The target is a VCBS domain-containing protein from Aeromonas, possibly a single domain of it.

Target sequence: EAKFVAGAGTPSAGALGSLTITEGGAWTYNVANGDVQYLGKGETKVETFVVKSLDGTEHTVTITITGVNDGAEISGADTGAV

Starting antibody Fv: VH: QVQLVQSGAEVKKPGSSVKVSCKASGYTLTHYAMHWVRQAPGQGLEWIGYIFTKKDRTEYNQKFKDKATITADESTNTAYMELSSLRSEDTAVYYCARDARALDYWGQGTLVTVSS VL: DIQMTQSPSTLSASVGDRVTITCSASSSISYVHWYQQKPGKAPKLLIYTTSNLESGVPARFSGSGSGTEFTLTISSLQPDDFATYYCHQDVYGRSTFGQGTKVEVK

Predicted structure:
């Protein structure tokens, strides 16, 4: 049964968004819509966030953002569980 | 088309400083982190640090924390790296590189030679 | 910081050979990136996040791995592939490169 240090994950260098995780391992990714509008159709950007379980084990959540005609789209979920 | 063009080669004396520029075209510099990487003659790649101005984020390799200063000028779409207190072991090619999903575009490199 | 160790340091191969390069991390990481560098040129991105081929990179290149062990494979070596290869991790926004693997003509 893994529990996590609740709070913000540590972002990668170019991360535009943020990720928060609960003690139970549920995470949410947020990014300002205006921050990702520059991506052209089909252009991708990868952002990662490191979170820790209470036993010190590190986990990486990977977010891929893809430009679409009307802004940007996150590949996969913008919420999840570790 | 994305392009990173760096300033020309420099020959410097020990104890001096140098400022290398990296002008971005084909994209807006503030949308991506810009990394600096060096390569001493015959050696591998060594990460120096990055700047990401949109989020006011910088990080440095501990080795270079008192050696390198990375800045950017949004109005000219140009990143800079200044090296201080130059020593002969700072002789290397210095690269800038854009970070989108990895380091997807690199400048051509700037040779900095430190000799007395 | 996470140290990245590549093996071998130098690899002699012939056109048509299957080439495998290994990158080991000092602690568990989720992914690596791979770059190719030819003498006098800047590195070129080949593979990002372990297994994704960068646009324009030939399909004979592939990547795999997890935890502390990652590999770059060239399925059938071509003349254009004689170069030095680097793995790269950027966990925590702090980058580390492997020391490089030179692939040279046998």
């Amino acid at each position: 049964e893994a529990k996590f240090v609740a709070g913000a994950g540590t972002p990668s260098a170019g991360a535009l968004g943020s990720l928060t995780i609960t003690e139970g391992g549920a995470w949410t990714y947020n990014v300002a819509n205006g921050d990702v509008q520059y991506l052209g159709k089909g252009e991708t950007k990868v952002e990662t966030f490191v979170v820790k379980s209470l036993d010190g084990t590190e986990h990486t959540v990977t977010i891929t953002i893809t430009g679409v005609n009307d802004g940007a789209e996150i590949s996969g979920a913008d919420t999840g569980a570790v | 088309q994305v392009q990173l063009v760096q300033s020309g080669a420099e020959v410097k004396k020990p104890g001096s400083s140098v400022k290398v520029s990296c002008k971005a075209s084909g994209y807006t510099l503030t949308h991506y982190a810009m990394h600096w990487v060096r390569q001493a003659p015959g050696q591998g790649l060594e990460w120096i640090g990055y700047i990401f101005t949109k989020k006011d984020r910088t990080e440095y390799n501990q080795k270079f924390k008192d050696k390198a200063t990375i800045t950017a000028d949004e109005s000219t779409n140009t990143a800079y790296m200044e090296l201080s207190s130059l020593r002969s072991e700072d002789t290397a090619v210095y690269y800038c590189a854009r970070d989108a999903r990895a380091l997807d575009y690199w400048g051509q490199g700037t040779l900095v030679t430190v000799s007395s | 910081d996470i140290q990245m160790t590549q093996s071998p340091s130098t690899l002699s191969a012939s056109v048509g050979d299957r080439v495998t390069i290994t990158c080991s991390a000092s602690s568990s990481i989720s992914y690596v990136h791979w770059y190719q560098q030819k003498p006098g040129k800047a590195p070129k991105l080949l593979i990002y996040t372990t297994s994704n081929l960068e646009s324009g990179v030939p399909a004979r290149f592939s990547g795999s791995g997890s935890g502390t062990e990652f590999t770059l494979t060239i399925s059938s070596l071509q003349p254009d592939d004689f170069a030095t290869y680097y793995c790269h991790q950027d966990v925590y926004g702090r980058s580390t490169f492997g020391q490089g693997t030179k692939v040279e003509v046998k």

All structures and binding effects described here are computational predictions, and none has been measured experimentally.

The first candidate carries Val91Leu in CDR3 of the light chain (LC; the heavy chain is HC, and each is numbered sequentially), and predicted affinity increases. Valine only grazes target Val50, whereas leucine also comes within reach of target Thr48 and Thr60. The longer aliphatic side chain probably fits this strand surface better. Elsewhere, HC Arg101 gains packing and a hydrogen bond to the backbone at target Thr44. This candidate becomes the template, the design on which further mutations are made.

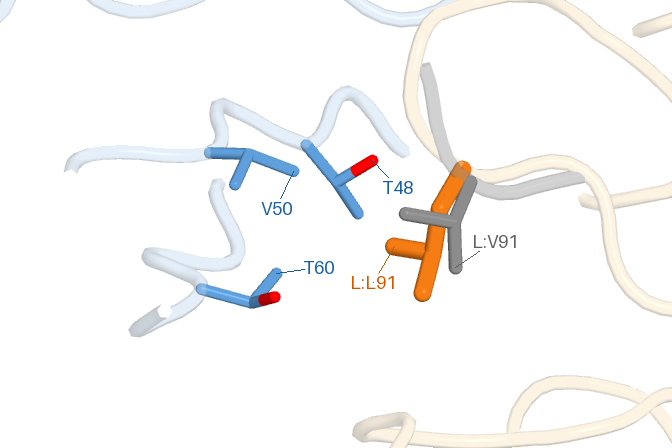
LC Val91Leu is shown with the old side chain in gray, the new one in orange, and target Thr48, Val50 and Thr60 in blue. Dashes in these pictures mark polar contacts in a single prediction; the description keeps to bonds found in a majority of the models.

HC Phe52Arg in CDR2, together with HC Arg101Asn in CDR3, is predicted to be severely damaging. In the template, the phenylalanine lies against target Gly14 and Leu16, while the arginine hydrogen-bonds to target Thr44 and rests on Val46. The candidate cannot be placed reliably on the target, so its contacts are unknown, although either loss could plausibly matter. The template is unchanged.

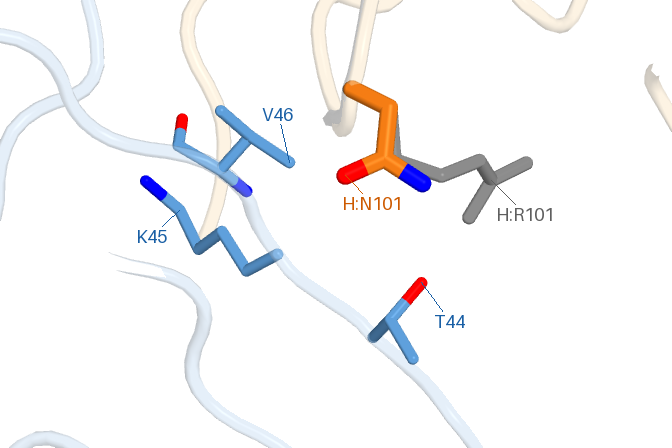
HC Arg101Asn is overlaid on the template pose beside target Thr44, Lys45 and Val46.

The combination of HC Arg57Tyr in CDR2 and HC Asp99Leu in CDR3 is computed to be strongly unfavorable. Tyrosine keeps neither the arginine's packing against target Pro11 nor its hydrogen bonds to the backbone of target Ser12, Ala13 and Ala15. Leucine meets target Ala13 more closely than aspartate does, but the salt bridge from HC Lys55 to target Asp35 disappears, as do hydrogen bonds to target Tyr38 and Val46. The cost may lie in this wider disturbance, and neither mutation is kept.

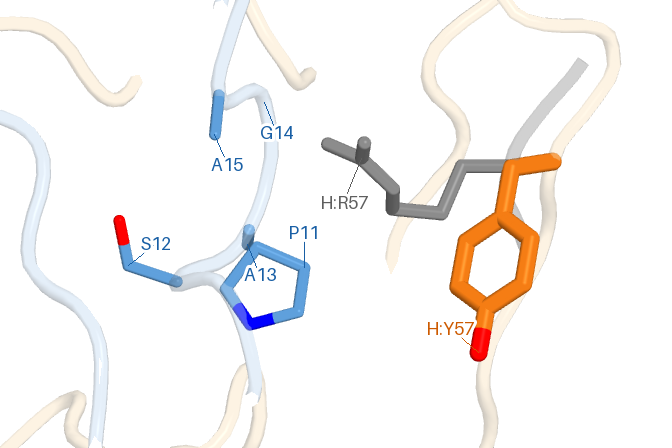
HC Arg57Tyr is shown with the target loop from Pro11 to Ala15.

With HC Phe52Leu and, in CDR3, LC Gly93Thr, predicted affinity decreases sharply. Leucine retains target Leu16 but no longer covers Gly14, and threonine reaches target Thr10. The antibody shifts, gaining backbone hydrogen bonds to target Ala13 while losing the salt bridge from HC Lys54 to target Asp35 and some HC CDR1 packing. Either removing the flat ring or adding bulk at the glycine could drive this movement. The pair is discarded.

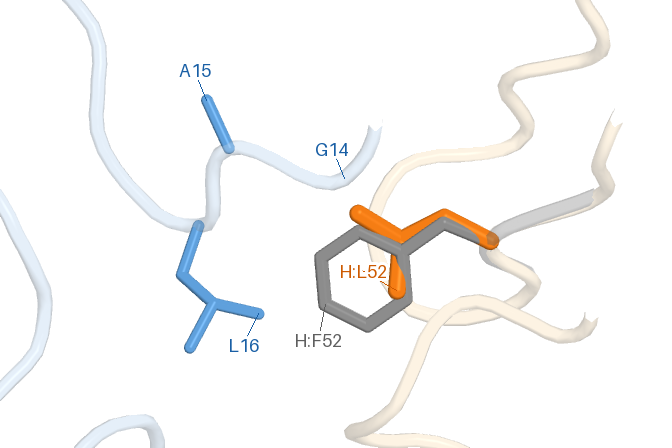
HC Phe52Leu appears beside target Gly14, Ala15 and Leu16, with the template overlaid on the new pose.

Pairing HC Phe52Trp with the framework mutation LC Tyr48Asn is predicted to be highly damaging. Tryptophan spans target Gly14, Ala15 and Leu16, while asparagine gives up a marginal contact with target Val46. Despite new contacts around target Lys45 and Val46, HC His31 loses its hold on target Tyr38, and HC Tyr32 leaves target Lys45. The larger ring may be accommodated at the expense of HC CDR1, although its effect is not isolated. The template stands.

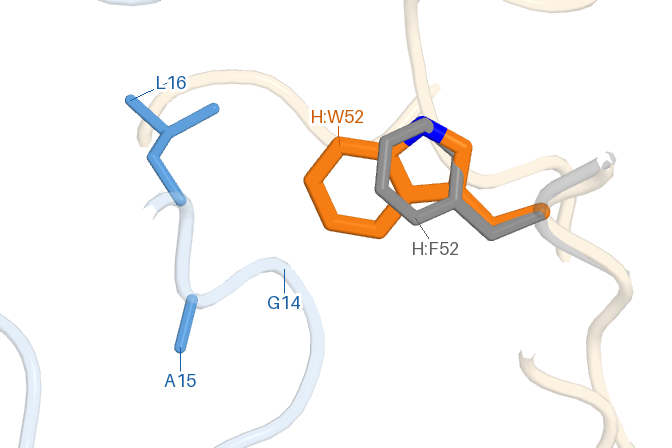
HC Phe52Trp appears beside target Gly14, Ala15 and Leu16, with the template overlaid on the new pose.

HC Lys55Arg in CDR2, together with LC Tyr31Leu in CDR1, is computed to be favorable. Like lysine, arginine lies against target Leu16, hydrogen-bonds to its backbone and forms a salt bridge with target Asp35. Leucine gives up the tyrosine's hydrogen bond to target Thr48 and only brushes Thr48 and Thr62, while HC Lys54 loses packing against target Asp35. The broad guanidinium group may bridge a backbone carbonyl and a carboxylate more comfortably, but the contacts do not explain the gain or assign it to either mutation. Both enter the template.

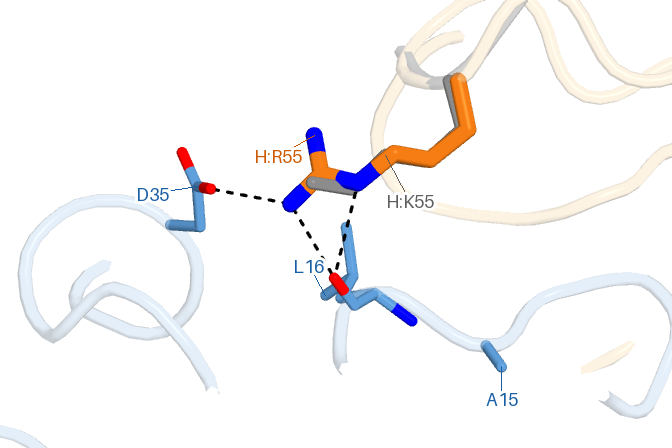
HC Lys55Arg is shown with target Ala15, Leu16 and Asp35.

For HC Tyr50Pro in CDR2, combined with the reversion LC Leu91Val, the computed effect is strongly unfavorable. The template's tyrosine sits against target Ala13 and its leucine against target Val50, but no dependable binding geometry emerges for the candidate. Proline removes both an aromatic ring and a backbone hydrogen-bond donor, which may distort CDR2, and valine undoes an earlier gain. Neither is retained.

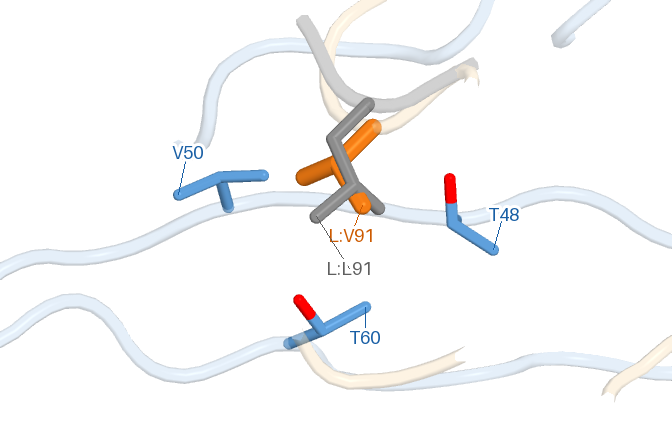
LC Leu91Val is overlaid on the template pose beside target Thr48, Val50 and Thr60.

LC Gly93Met is predicted to be tolerated, with essentially no change in affinity. Glycine skims target Pro11, Ser12 and Ala13, whereas methionine settles against Pro11. There seems to be room for a flexible side chain here, but filling it brings no evident benefit, and the template keeps glycine.

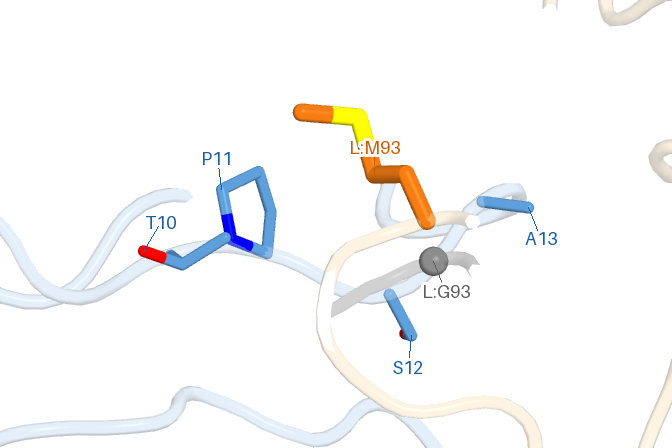
LC Gly93Met is shown with the target loop from Thr10 to Ala13.

When HC Phe52Gln accompanies LC Leu91Thr, predicted affinity decreases greatly. Close packing against target Gly14 and Leu16 at the first site, and target Val50 at the second, gives way to glancing contacts. HC Arg101 also loses its packing against target Thr44. Both mutations put polar groups where hydrophobic side chains meet largely nonpolar surfaces, a likely source of the penalty. The candidate is set aside.

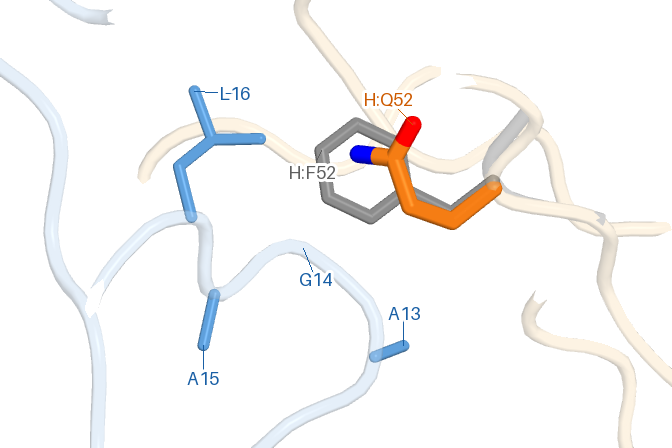
HC Phe52Gln is shown with the target loop from Ala13 to Leu16.

A candidate bearing HC Phe52Tyr and LC Tyr48Lys is computed to be very unfavorable. The new tyrosine preserves the ring's packing and adds a hydrogen bond to the backbone of target Gly14, while LC position 48 has no persistent target contact before or after. However, HC Tyr32 separates from target Tyr38 and Lys45, and HC His31 loses its backbone hydrogen bond to target Tyr38. The added hydroxyl may alter how the antibody sits, or the framework lysine may act indirectly. Neither is carried forward.

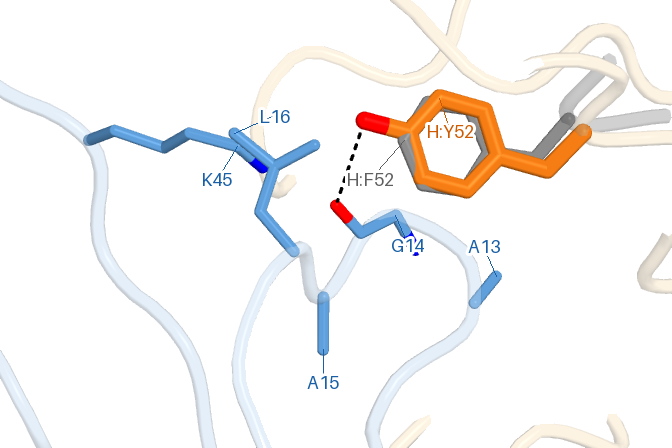
HC Phe52Tyr is shown with target Ala13 to Leu16 and Lys45.

The adjacent CDR2 mutations HC Lys54Asn and HC Arg55Phe are predicted to be damaging. Each original residue forms a salt bridge with target Asp35, which neither replacement can do. Phenylalanine still leans on target Leu16 but lacks the hydrogen bond to its backbone, and asparagine makes only faint contact. Nonpolar packing apparently cannot replace positive charge beside this aspartate, and the template keeps its basic pair.

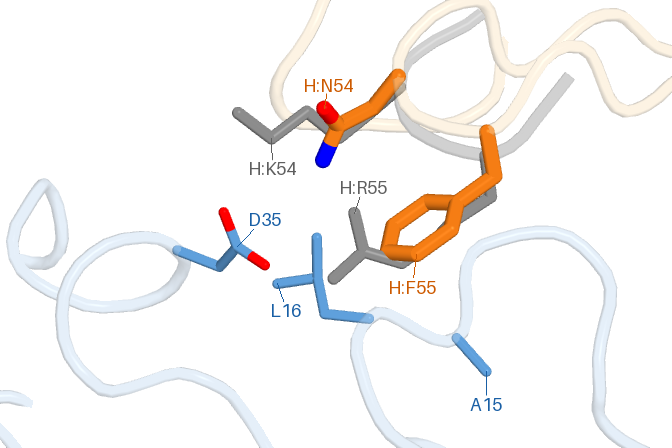
HC Lys54Asn and HC Arg55Phe are shown with target Ala15, Leu16 and Asp35.

With HC Tyr32Leu in CDR1, predicted affinity decreases. Tyrosine contacts both Tyr38 and Lys45 of the target, whereas leucine holds only Lys45. The hydrogen bond from HC His31 to target Tyr38 also disappears. The aromatic ring probably supplies a reach that leucine lacks, and the mutation is dropped.

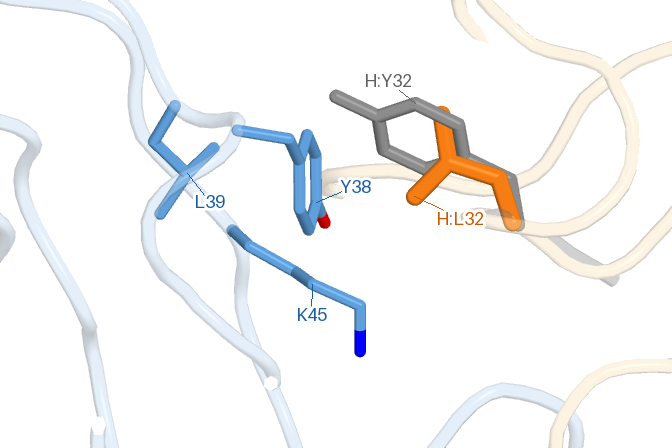
HC Tyr32Leu is shown with target Tyr38, Leu39 and Lys45.

HC Tyr32Pro and LC Ser30Arg, one in each CDR1, are together predicted to be severely damaging. Proline keeps target Tyr38 but loses Lys45, and arginine exchanges the serine's hydrogen bond to target Thr60 for packing against Thr62. The antibody moves, pulling HC His31 away from target Tyr38 and HC Ala33 from target Ala13. Disturbing anchors on both chains may account for the size of the loss. The template remains as it is.

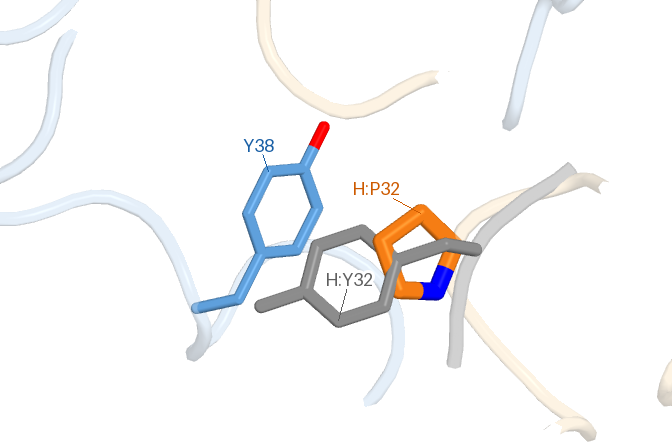
HC Tyr32Pro appears beside target Tyr38, with the template overlaid on the new pose.

On its own, HC Tyr32Val is computed to be unfavorable. Valine contacts target Tyr38 but not Lys45, and the HC His31 hydrogen bond is again lost. Leucine, proline and valine each preserve only part of the tyrosine's packing, which suggests that this position needs a side chain broad enough to span both target residues. Tyrosine stays.

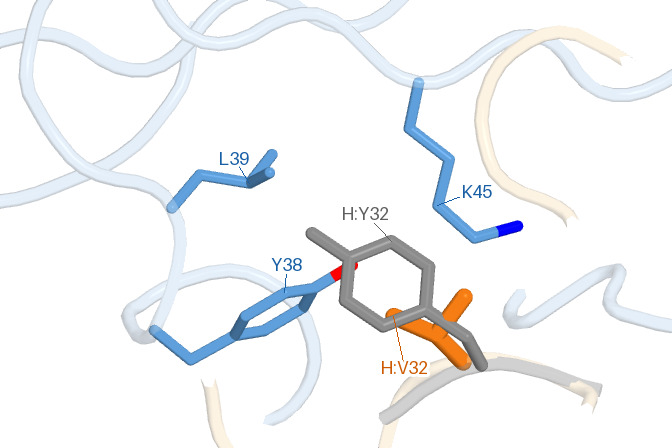
HC Tyr32Val is shown with target Tyr38, Leu39 and Lys45.

Introducing HC Ala33Leu in CDR1 alongside LC Leu91Ser decreases predicted affinity. The new leucine extends the alanine's contact from target Ala13 to Gly14, but HC Phe52 and HC Arg55 no longer lie against target Leu16. Serine, meanwhile, falls short of target Val50. Crowding at the target loop and lost hydrophobic contact on the strand are both plausible causes, and neither mutation is adopted.

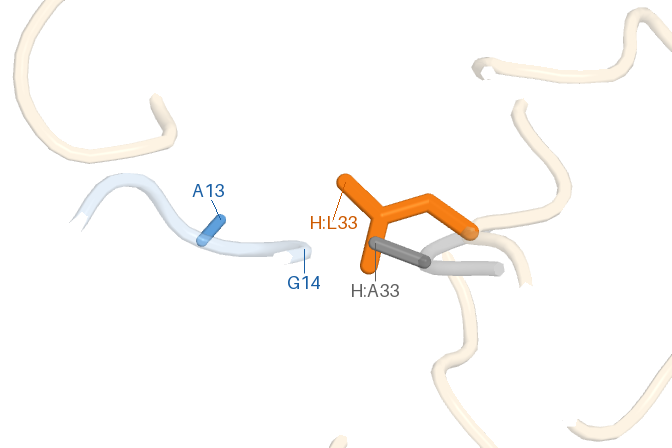
HC Ala33Leu is shown with target Ala13 and Gly14.

HC Arg57Asn leaves predicted affinity about the same. Asparagine makes no lasting contact, so the arginine's packing and its hydrogen bonds to the backbone of target Ser12, Ala13 and Ala15 all vanish. These bonds may only just repay the cost of ordering and desolvating a long, charged side chain. Their loss alone is therefore unlikely to explain the earlier result for HC Arg57Tyr with HC Asp99Leu. The template is not updated.

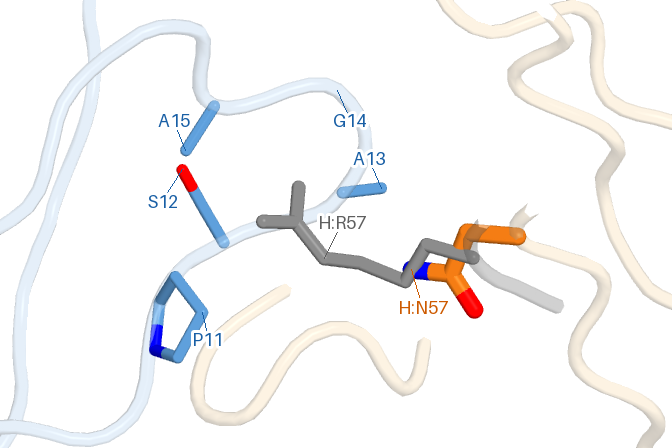
HC Arg57Asn is shown with the target loop from Pro11 to Ala15.

Combining HC Arg57Asn with LC Tyr92Met in CDR3 is predicted to be advantageous. Asparagine again stays clear of the target. Methionine preserves the tyrosine's packing against target Thr10 and Val50 but gives up its contact and hydrogen bond with target Glu58, and HC Lys54 regains packing against target Asp35. Since HC Arg57Asn alone is neutral, the gain appears to come from methionine, at least in this background, perhaps because a flexible nonpolar chain fits the site more easily. Both mutations enter the template.

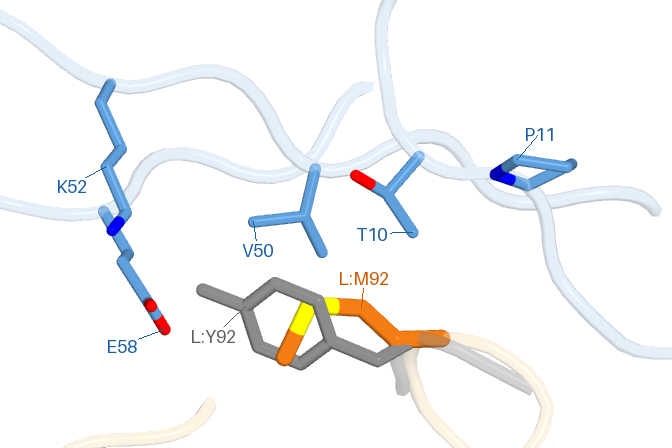
LC Tyr92Met is shown with target Thr10, Pro11, Val50, Lys52 and Glu58.

This candidate is the best design overall, carrying HC Lys55Arg, HC Arg57Asn, LC Tyr31Leu, LC Val91Leu and LC Tyr92Met. It is computed to be far more favorable than the starting antibody, and its interface is modelled with confidence.

Final sequence: VH: QVQLVQSGAEVKKPGSSVKVSCKASGYTLTHYAMHWVRQAPGQGLEWIGYIFTKRDNTEYNQKFKDKATITADESTNTAYMELSSLRSEDTAVYYCARDARALDYWGQGTLVTVSS VL: DIQMTQSPSTLSASVGDRVTITCSASSSISLVHWYQQKPGKAPKLLIYTTSNLESGVPARFSGSGSGTEFTLTISSLQPDDFATYYCHQDLMGRSTFGQGTKVEVK

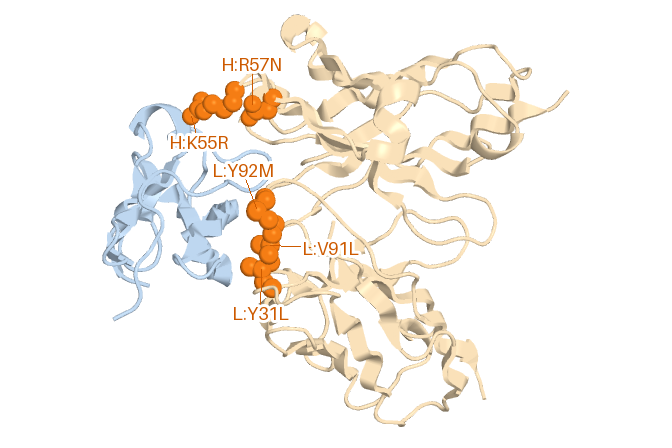
The final complex is shown with the target in pale blue, the binder in pale orange, and side chains that differ from the start as orange spheres.

Against this target, the predictions favor an interface carried largely by aromatic and basic heavy-chain residues. HC Tyr32 spans target Tyr38 and Lys45, while HC Lys54 and HC Arg55 supply positive charge at target Asp35. HC Phe52 covers target Gly14 and Leu16, and every candidate that replaces it fares much worse, although each also carries another mutation. HC Ala33 and HC Tyr50 at target Ala13, and HC Ala100 and HC Arg101 along target Thr44 to Val46, complete this surface, but their individual contributions are untested.

On the light chain, the predictions favor medium-sized nonpolar side chains near target Val50, namely LC Leu91 and LC Met92, with the small, polar LC Ser30 retained at target Thr60. Hydrogen bonds from HC position 57 and LC positions 31 and 92 appear dispensable. The predictions argue against shrinking HC Tyr32 or neutralizing the basic pair and, less directly, against replacing HC Phe52, putting small polar residues at LC position 91, or introducing proline at the aromatic contacts. They also disfavor added bulk near target Ala13 to Leu16 when it gains a local contact at the expense of others across the interface.